User: The target is a domain of unknown function from Eubacteriales, based on an E. rectale gene description. Where does this minibinder sit on it?

Target: MEKAVDFTRLEKNIIEVIQEEQIKLGYRSELIRLYYPITSLNRFFHTDAAEKEMSELLAEFSKKTVQTLGGVEISNKGERFCIAIPPSGVDYVHEHTNGSEFIASFIETIGKHGCTIDELLQQFHRYSDHVHVERTTHGEFDYLVYFEDGVPDDYRYCITDEGCHLIYHRFTPEDYEDFQL

Starting binder: MRGKIEIESEFGYAELYYYLDDEGLWVTVLMYAYPDKAFKDSKEIRKIAKELAKKFGVDDKYLSIDFIDREIF

Predicted structure:
């Protein structure tokens, strides 16, 4: 029995990446290219597709999301896929979606000169009583922070403390686990 | 003052946008790095941003660096 592929997780991820960028750079009606390895796409879709099947799934994804993302264009080089969101999809995110209050507060806080890890952690605690904080030892970043119950989001925030400022990258839990840090 | 620097490295490609005002230097980086190299590229780009701040006479404590990962994983 063939199971229908759920496209909503990838659509949500794309919207959230665009929302994050718009908070940092402001809104511009321009094409955005996002790149995904096939392994991440298979995790979003719960599939084990090779390149050809993934291209077909992404073509279907584009059709199913035309009303939101505006008809994304798909290309790939090997197992690295490019999803190009047209200006109409970028406009849709700006005009019809609301970003998380947390991510907006987080970006505002970490962008201030002299922001400390304690000040940044206060933003997490304002939005949840269930915050995981871990000092890491592998040297790629210094702190792993996330909301233990997935509210307001389930991203893994990887924070580097460079003394005078903090830097972050965030990942889905599934992608974070694949890094084996 | 504002500007753009394109960065090519063995790990990928990045576009560094900067804006200088009376509060300091504001840097935003669009990263197109391969997934297994993202943290290494981040370190190299941070060095470039710190050199840019020094060129403009901006103390490191008035430098803000933010990354936008265009490679999603």
């Amino acid at each position: 029995m063939e199971k229908a592929v759920d496209f909503t997780r990838l659509e949500k991820n794309i919207i959230e990446v665009i929302q994050e960028e718009q908070i940092k750079l402001g809104y511009r009606s321009e094409l955005i290219r996002l790149y995904y390895p096939i392994t991440s796409l298979n995790r979003f879709f719960h599939t084990d597709a090779a390149e050809k099947e993934m291209s077909e799934l992404l073509a279907e994804f584009s059709k199913k999301t035309v009303q939101t993302l505006g008809g994304v264009e798909i290309s790939n080089k090997g197992e690295r896929f490019c999803i190009a969101i047209p200006p109409s999809g970028v406009d849709y995110v700006h005009e019809h979606t609301n970003g998380s209050e947390f991510i907006a507060s987080f970006i505002e806080t970490i962008g201030k000169h002299g922001c400390t890890i304690d000040e940044l952690l206060q933003q997490f605690h304002r939005y949840s009583d269930h915050v995981h904080v871990e000092r890491t030892t592998h040297g790629e970043f210094d702190y792993l922070v996330y909301f233990e119950d997935g509210v307001p989001d389930d991203y893994r925030y990887c924070i580097t403390d460079e003394g005078c400022h903090l830097i972050y990258h965030r990942f889905t839990p599934e992608d974070y686990e694949d890094f084996q840090l | 003052m504002r500007g753009k620097i394109e960065i090519e490295s063995e790990f990928g490609y990045a576009e560094l946008y900067y804006y200088l005002d009376d509060e300091g230097l504001w840097v935003t980086v669009l990263m197109y790095a391969y997934p297994d190299k993202a943290f290494k590229d981040s370190k190299e780009i941070r060095k470039i941003a710190k050199e840019l701040a020094k060129k403009f006479g901006v103390d490191d404590k008035y430098l803000s660096i933010d990354f936008i990962d265009r490679e999603i994983f």

Reply: It lies across the target's helix bearing Glu21, Lys24 and Leu25, and strands bearing Tyr35, Arg80, His169 and Phe171. The structures and every effect on binding described here come from computation, not experiment.

User: What do the binder substitutions Glu23Arg, Phe67Met and Arg70Ile do?

Reply: Glu23's backbone bonds to target His113, Phe67 rests on target Ile167 and His169, and Arg70 forms a salt bridge with target Glu21. The modelled interface deteriorates sharply, leaving no reliable pose. Losing that charge pair may contribute.

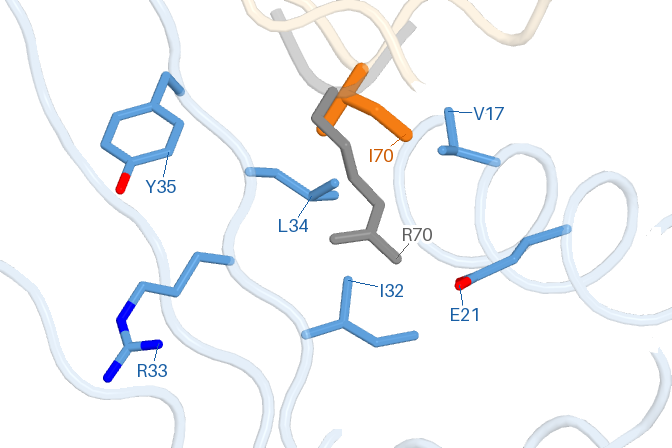
Arg70Ile near target Glu21 and Ile32, with the old side chain gray, the new orange and target residues blue. Dashes in these pictures mark polar contacts in a single prediction; the text goes by what most predictions agree on, which may be fewer bonds.

User: And Lys61Tyr, Ser64Ala and Asp66Tyr?

Reply: Lys61 touches target Cys164, Ser64 hydrogen-bonds to target Gly111's backbone, and Asp66 pairs with target Lys24. Again the modelled interface deteriorates badly, with no dependable placement. Tyrosine may be too bulky beside Lys24.

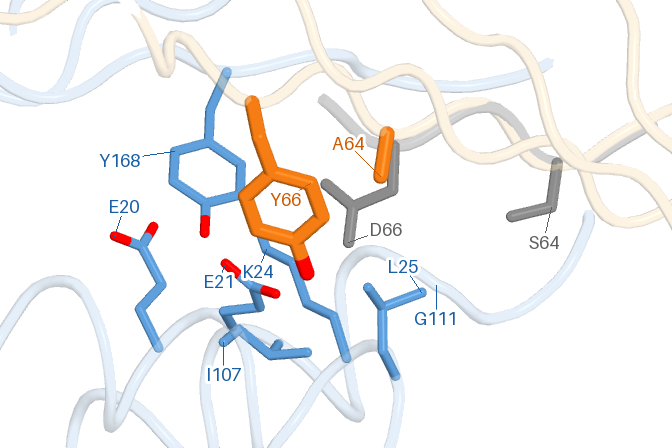
Asp66Tyr and Ser64Ala, overlaid on the earlier pose, near target Lys24 and Gly111.

User: What about Pro35Trp, Ser42Tyr, Asp60Ser and Lys61Leu?

Reply: Apart from Lys61 on target Cys164, these residues make marginal or unsteady contact. The modelled interface deteriorates severely and the pose becomes uncertain, which those sparse contacts don't explain.

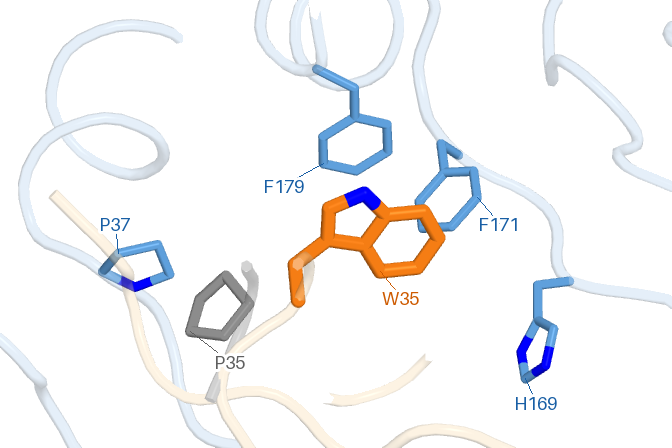
Pro35Trp, overlaid on the earlier pose, near target Phe171 and Phe179.

User: Phe39Arg, Leu63Met, Arg70Ser and Phe73Met?

Reply: Phe39 nestles among target Glu140, Phe141, Cys158, His169 and Phe171. Leu63 grazes the target, Arg70 pairs with its Glu21, and Phe73 meets its Pro37 and Phe171. The modelled interface deteriorates greatly, without a credible pose. Burying a charge in Phe39's largely nonpolar pocket is plausibly costly.

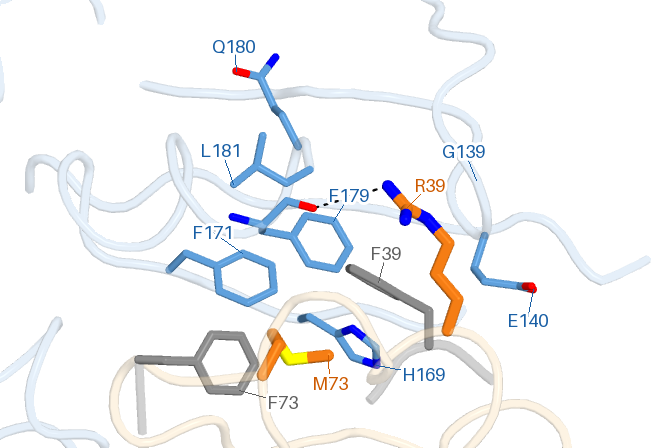
Phe39Arg and Phe73Met, with target Glu140, His169 and Phe171.

User: How do Pro35Tyr, Asp36Pro, Ile72Ala and Phe73Arg fare?

Reply: Pro35 and Asp36 lack steady contacts. Ile72 touches target Val17 and Tyr36, while Phe73 lies on target Pro37, Phe171 and Asp175. The modelled interface improves, and this becomes the working design. Binder Tyr35 reaches target Phe171, Phe179 and Leu181, with Pro36 brushing Phe179. Ala72 keeps a backbone bond to target Tyr35, and Arg73 bonds to target Arg170's backbone despite their like charges. The new aromatic packing may help, though no substitution is isolated.

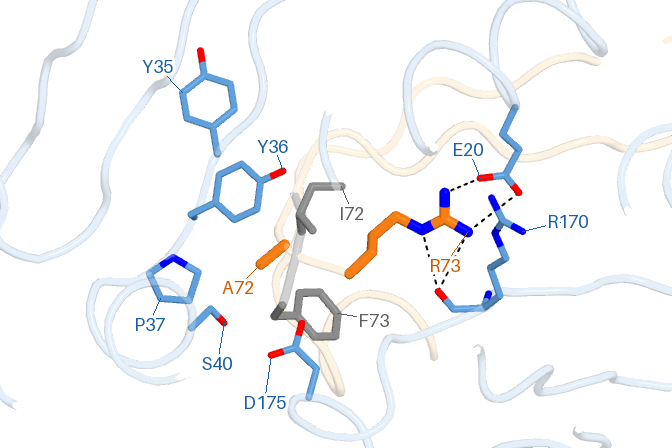
Phe73Arg and Ile72Ala near target Tyr35, Arg170 and Asp175.

User: Next, Met31Leu, Ala38Val and Ile68Val?

Reply: Only Ile68 has steady contacts, with target Glu21, Lys24 and Leu25. The round improves the modelled interface, so all three carry forward. Val68 keeps those partners, Leu31 grazes target His169, and Val38 settles on target His169 and Phe171. Binder Phe39 gains target Phe179, while binder Tyr35 loses Phe171. Snugger nonpolar packing around those rings is a possible reason.

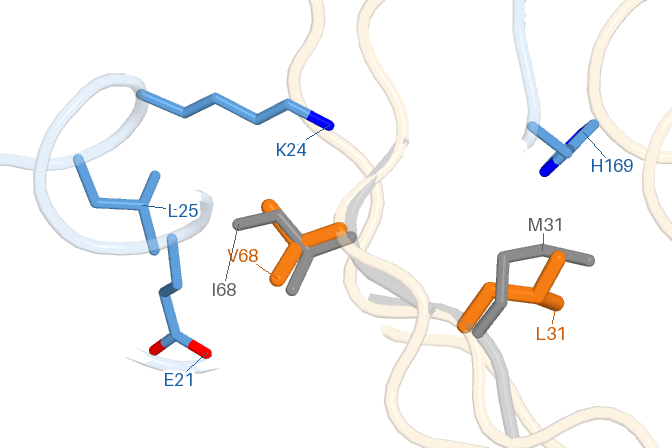
Ile68Val and Met31Leu, with target Glu21, Lys24, Leu25 and His169.

User: What follows from Val38Gln, Leu63Ile and Arg70Phe?

Reply: Val38 covers target His169 and Phe171, Leu63 skims target His113 and His165, and Arg70 bridges to target Glu21. The modelled interface deteriorates drastically, and no trustworthy pose emerges. A polar group on the aromatic patch and the missing salt bridge are both suspects.

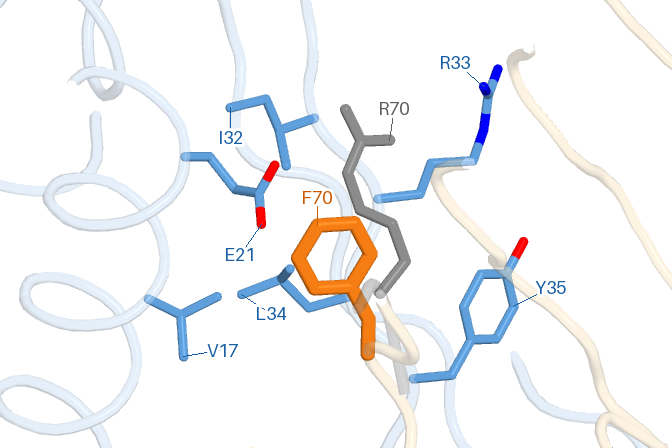
Arg70Phe near target Val17, Glu21 and Ile32.

User: And Val38Tyr, Phe67Asn, Arg70Tyr and Glu71Tyr?

Reply: Val38 and Phe67 both lean on target His169, while Arg70 and Glu71 pair with target Glu21 and Arg80, respectively. A large deterioration of the modelled interface leaves the placement unresolved. Tyrosines cannot replace those charge pairs, and asparagine probably covers less than Phe67 does.

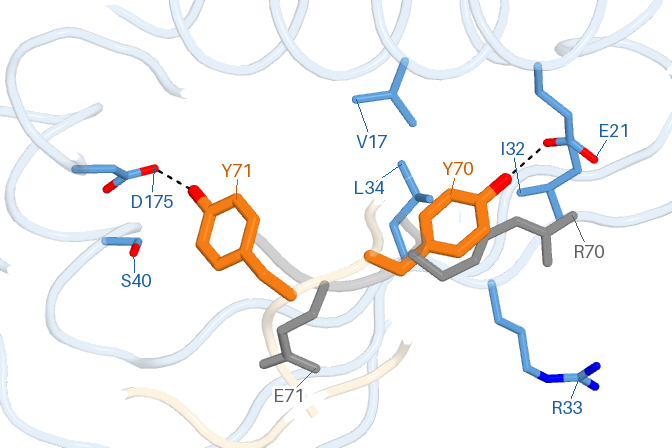
Arg70Tyr and Glu71Tyr, with target Glu21, Ile32 and Asp175.

User: Phe39Trp with Leu63Glu?

Reply: Phe39 fills the pocket around target Phe141 and Phe171, and Leu63 lightly meets target His113 and His165. The modelled interface deteriorates steeply, with no convincing pose. Tryptophan may overfill the pocket, or the new charge may be unwelcome.

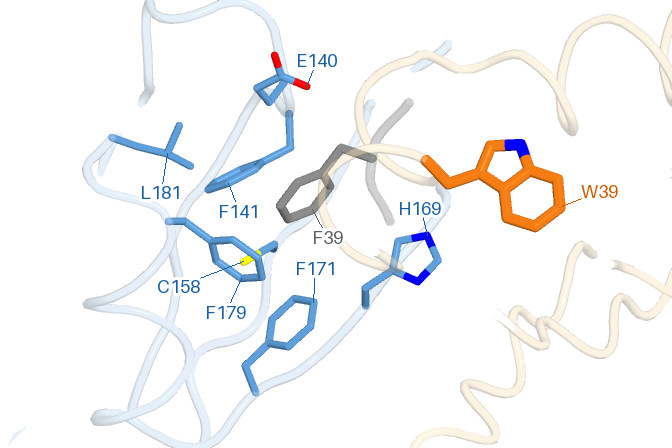
Phe39Trp, overlaid on the earlier pose, among target Phe141, Cys158 and Phe171.

User: Tyr34Glu with Asp66Ser?

Reply: Tyr34 lies against target Arg80, and Asp66 forms a salt bridge with target Lys24. With this pair the modelled interface improves, giving a new working design. Glu34 makes a salt bridge to Arg80, and Ser66 hydrogen-bonds to Lys24. Binder Tyr17, Thr28 and Leu30 gain contacts along the target helix, although Ala72's backbone bond shifts from target Tyr35 to Arg80. Charge matching and closer helix packing may both contribute.

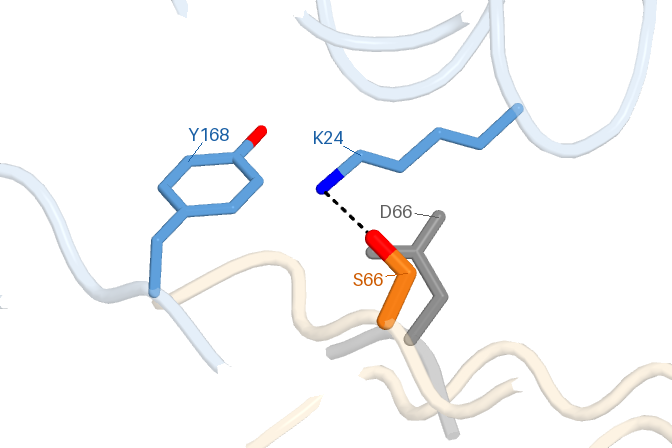
Asp66Ser beside target Lys24 and Tyr168.

User: What happens with Ser64Phe and Ala72Phe?

Reply: Ser64 now just grazes target Gly111, and Ala72 has its backbone bond to target Arg80. The modelled interface deteriorates markedly. Phe64 meets target His113, and Phe72 reaches target Val17, Leu34 and Tyr36, but binder Glu23 and Trp26 lose His113. The added rings seem to displace existing contacts.

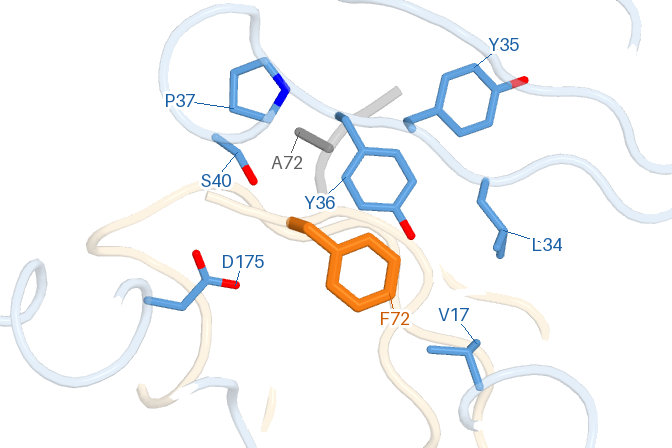
Ala72Phe near target Val17, Leu34 and Tyr36, with the old binder overlaid on the new pose.

User: Val68Gln and Asp69Gln?

Reply: Val68 touches target Glu21, and Asp69 hydrogen-bonds to target His169. Here the modelled interface deteriorates. Gln68 bonds to target Lys24, and Gln69 keeps His169 while adding target Arg170's backbone. However, binder Ser66 loses its bond to Lys24 and binder Ser42 its packing on His169, so the longer side chains may be competing with their neighbours.

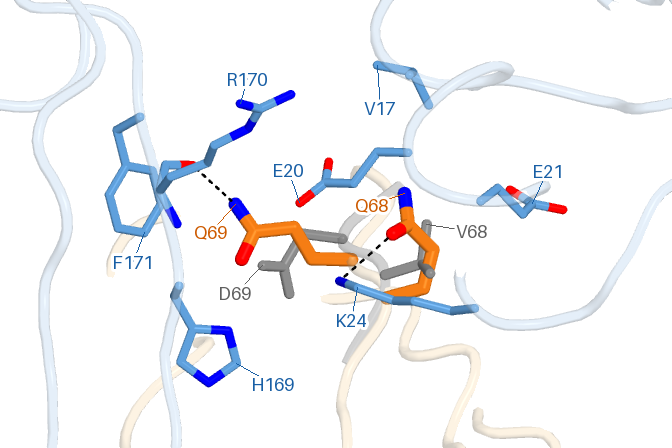
Val68Gln and Asp69Gln near target Glu21, Lys24, His169 and Arg170.

User: How about Glu34Phe, Phe39Met, Ser66Arg and Ala72Lys?

Reply: Glu34 and Ala72 engage target Arg80, Phe39 occupies its pocket, and Ser66 bonds to target Lys24. The modelled interface deteriorates heavily. Phe34 finds no steady partner, and Met39 misses target Cys158 and Phe179. Arg66 bonds to Lys24's backbone, bringing like charges together, and Lys72 touches target Val17 and Tyr36. The lost salt bridge and thinner pocket packing probably share the blame.

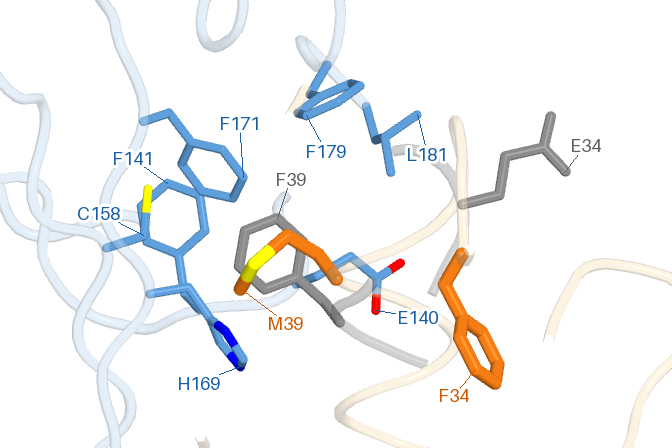
Phe39Met and Glu34Phe, with target Phe141, Cys158, Phe171 and Phe179.

User: And Tyr32Ile, Tyr35Phe, Lys61His and Ala72Lys?

Reply: Tyr32 rests on target Tyr35, and the binder's own Tyr35 on target Phe171, Asp175 and Phe179. Lys61 touches target Cys164, and Ala72 bonds to target Arg80. This set makes the modelled interface deteriorate greatly. Ile32 keeps its partner, but Phe35 loses Asp175, His61 only skims Cys164, and Lys72 trades Arg80 for target Tyr35. Several small losses may add up.

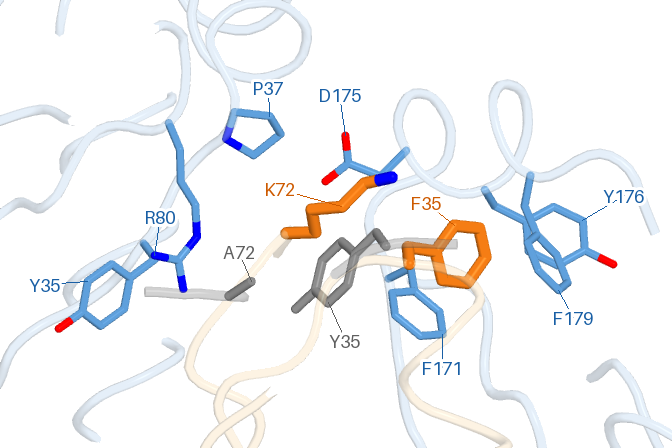
Tyr35Phe and Ala72Lys near target Tyr35, Arg80, Phe171 and Asp175.

User: Leu30Phe with Glu71Thr?

Reply: Leu30 sits on target Glu21 and Leu25, while Glu71 touches target Pro37 and pairs with target Arg80. The modelled interface deteriorates. Phe30 keeps only Leu25, Thr71 offers Arg80 a neutral hydrogen bond, and binder Tyr17 and Thr28 lose helix contacts. Gains elsewhere apparently fail to offset the lost charge pair and packing.

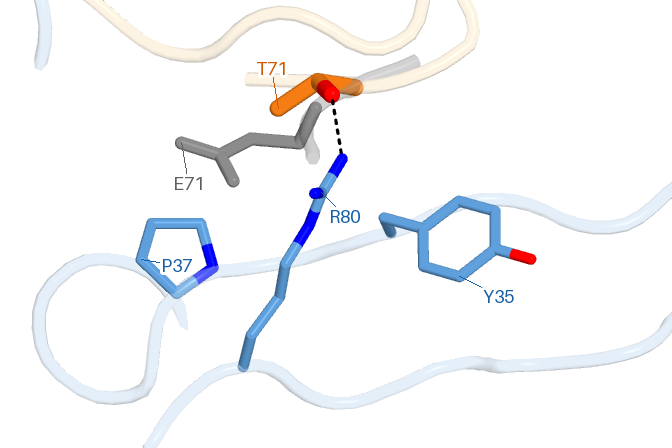
Glu71Thr near target Tyr35, Pro37 and Arg80.

User: Which design comes out best, and what does this target want?

Reply: The best carries Met31Leu, Tyr34Glu, Pro35Tyr, Asp36Pro, Ala38Val, Asp66Ser, Ile68Val, Ile72Ala and Phe73Arg. Its modelled interface is confidently placed and improves greatly on the start.

Final binder: MRGKIEIESEFGYAELYYYLDDEGLWVTVLLYAEYPKVFKDSKEIRKIAKELAKKFGVDDKYLSISFVDREAR

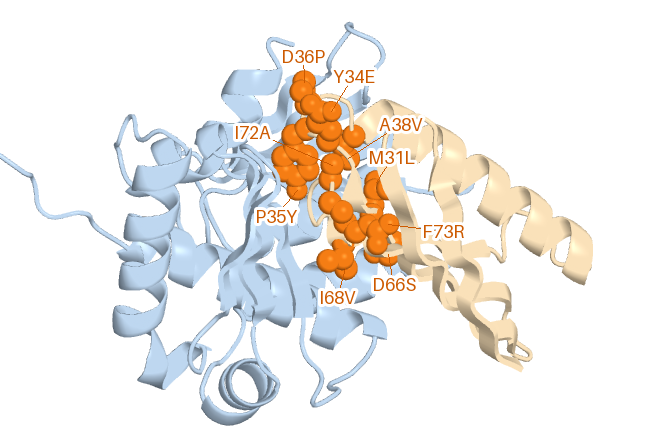
The final complex, with the target pale blue, the binder pale orange and side chains that differ from the start as orange spheres.

Substitutions always come in groups, so single-position preferences remain inferences. The predictions favor covering the target's aromatic patch around Phe141, His169, Phe171 and Phe179 with phenylalanine at binder position 39, tyrosine at 35 and compact valine at 38, with Phe67 alongside on target Ile167 and His169.

They also favor complementary charges: binder Arg70 against target Glu21, binder Glu34 and Glu71 against target Arg80, and the untested binder Arg46 and Lys50 against target Glu162. Along the target helix, modest side chains suit the binder: Leu30, Val68 and a small hydrogen-bonding residue at 66.

The predictions argue against replacing binder Phe39 or Arg70, and against bulky residues at binder positions 64, 66 and 72. Changes at binder Lys61 and Leu63 also appear only in poorer designs, despite their limited contacts. Avoid adding a contact at the expense of those its neighbours already make.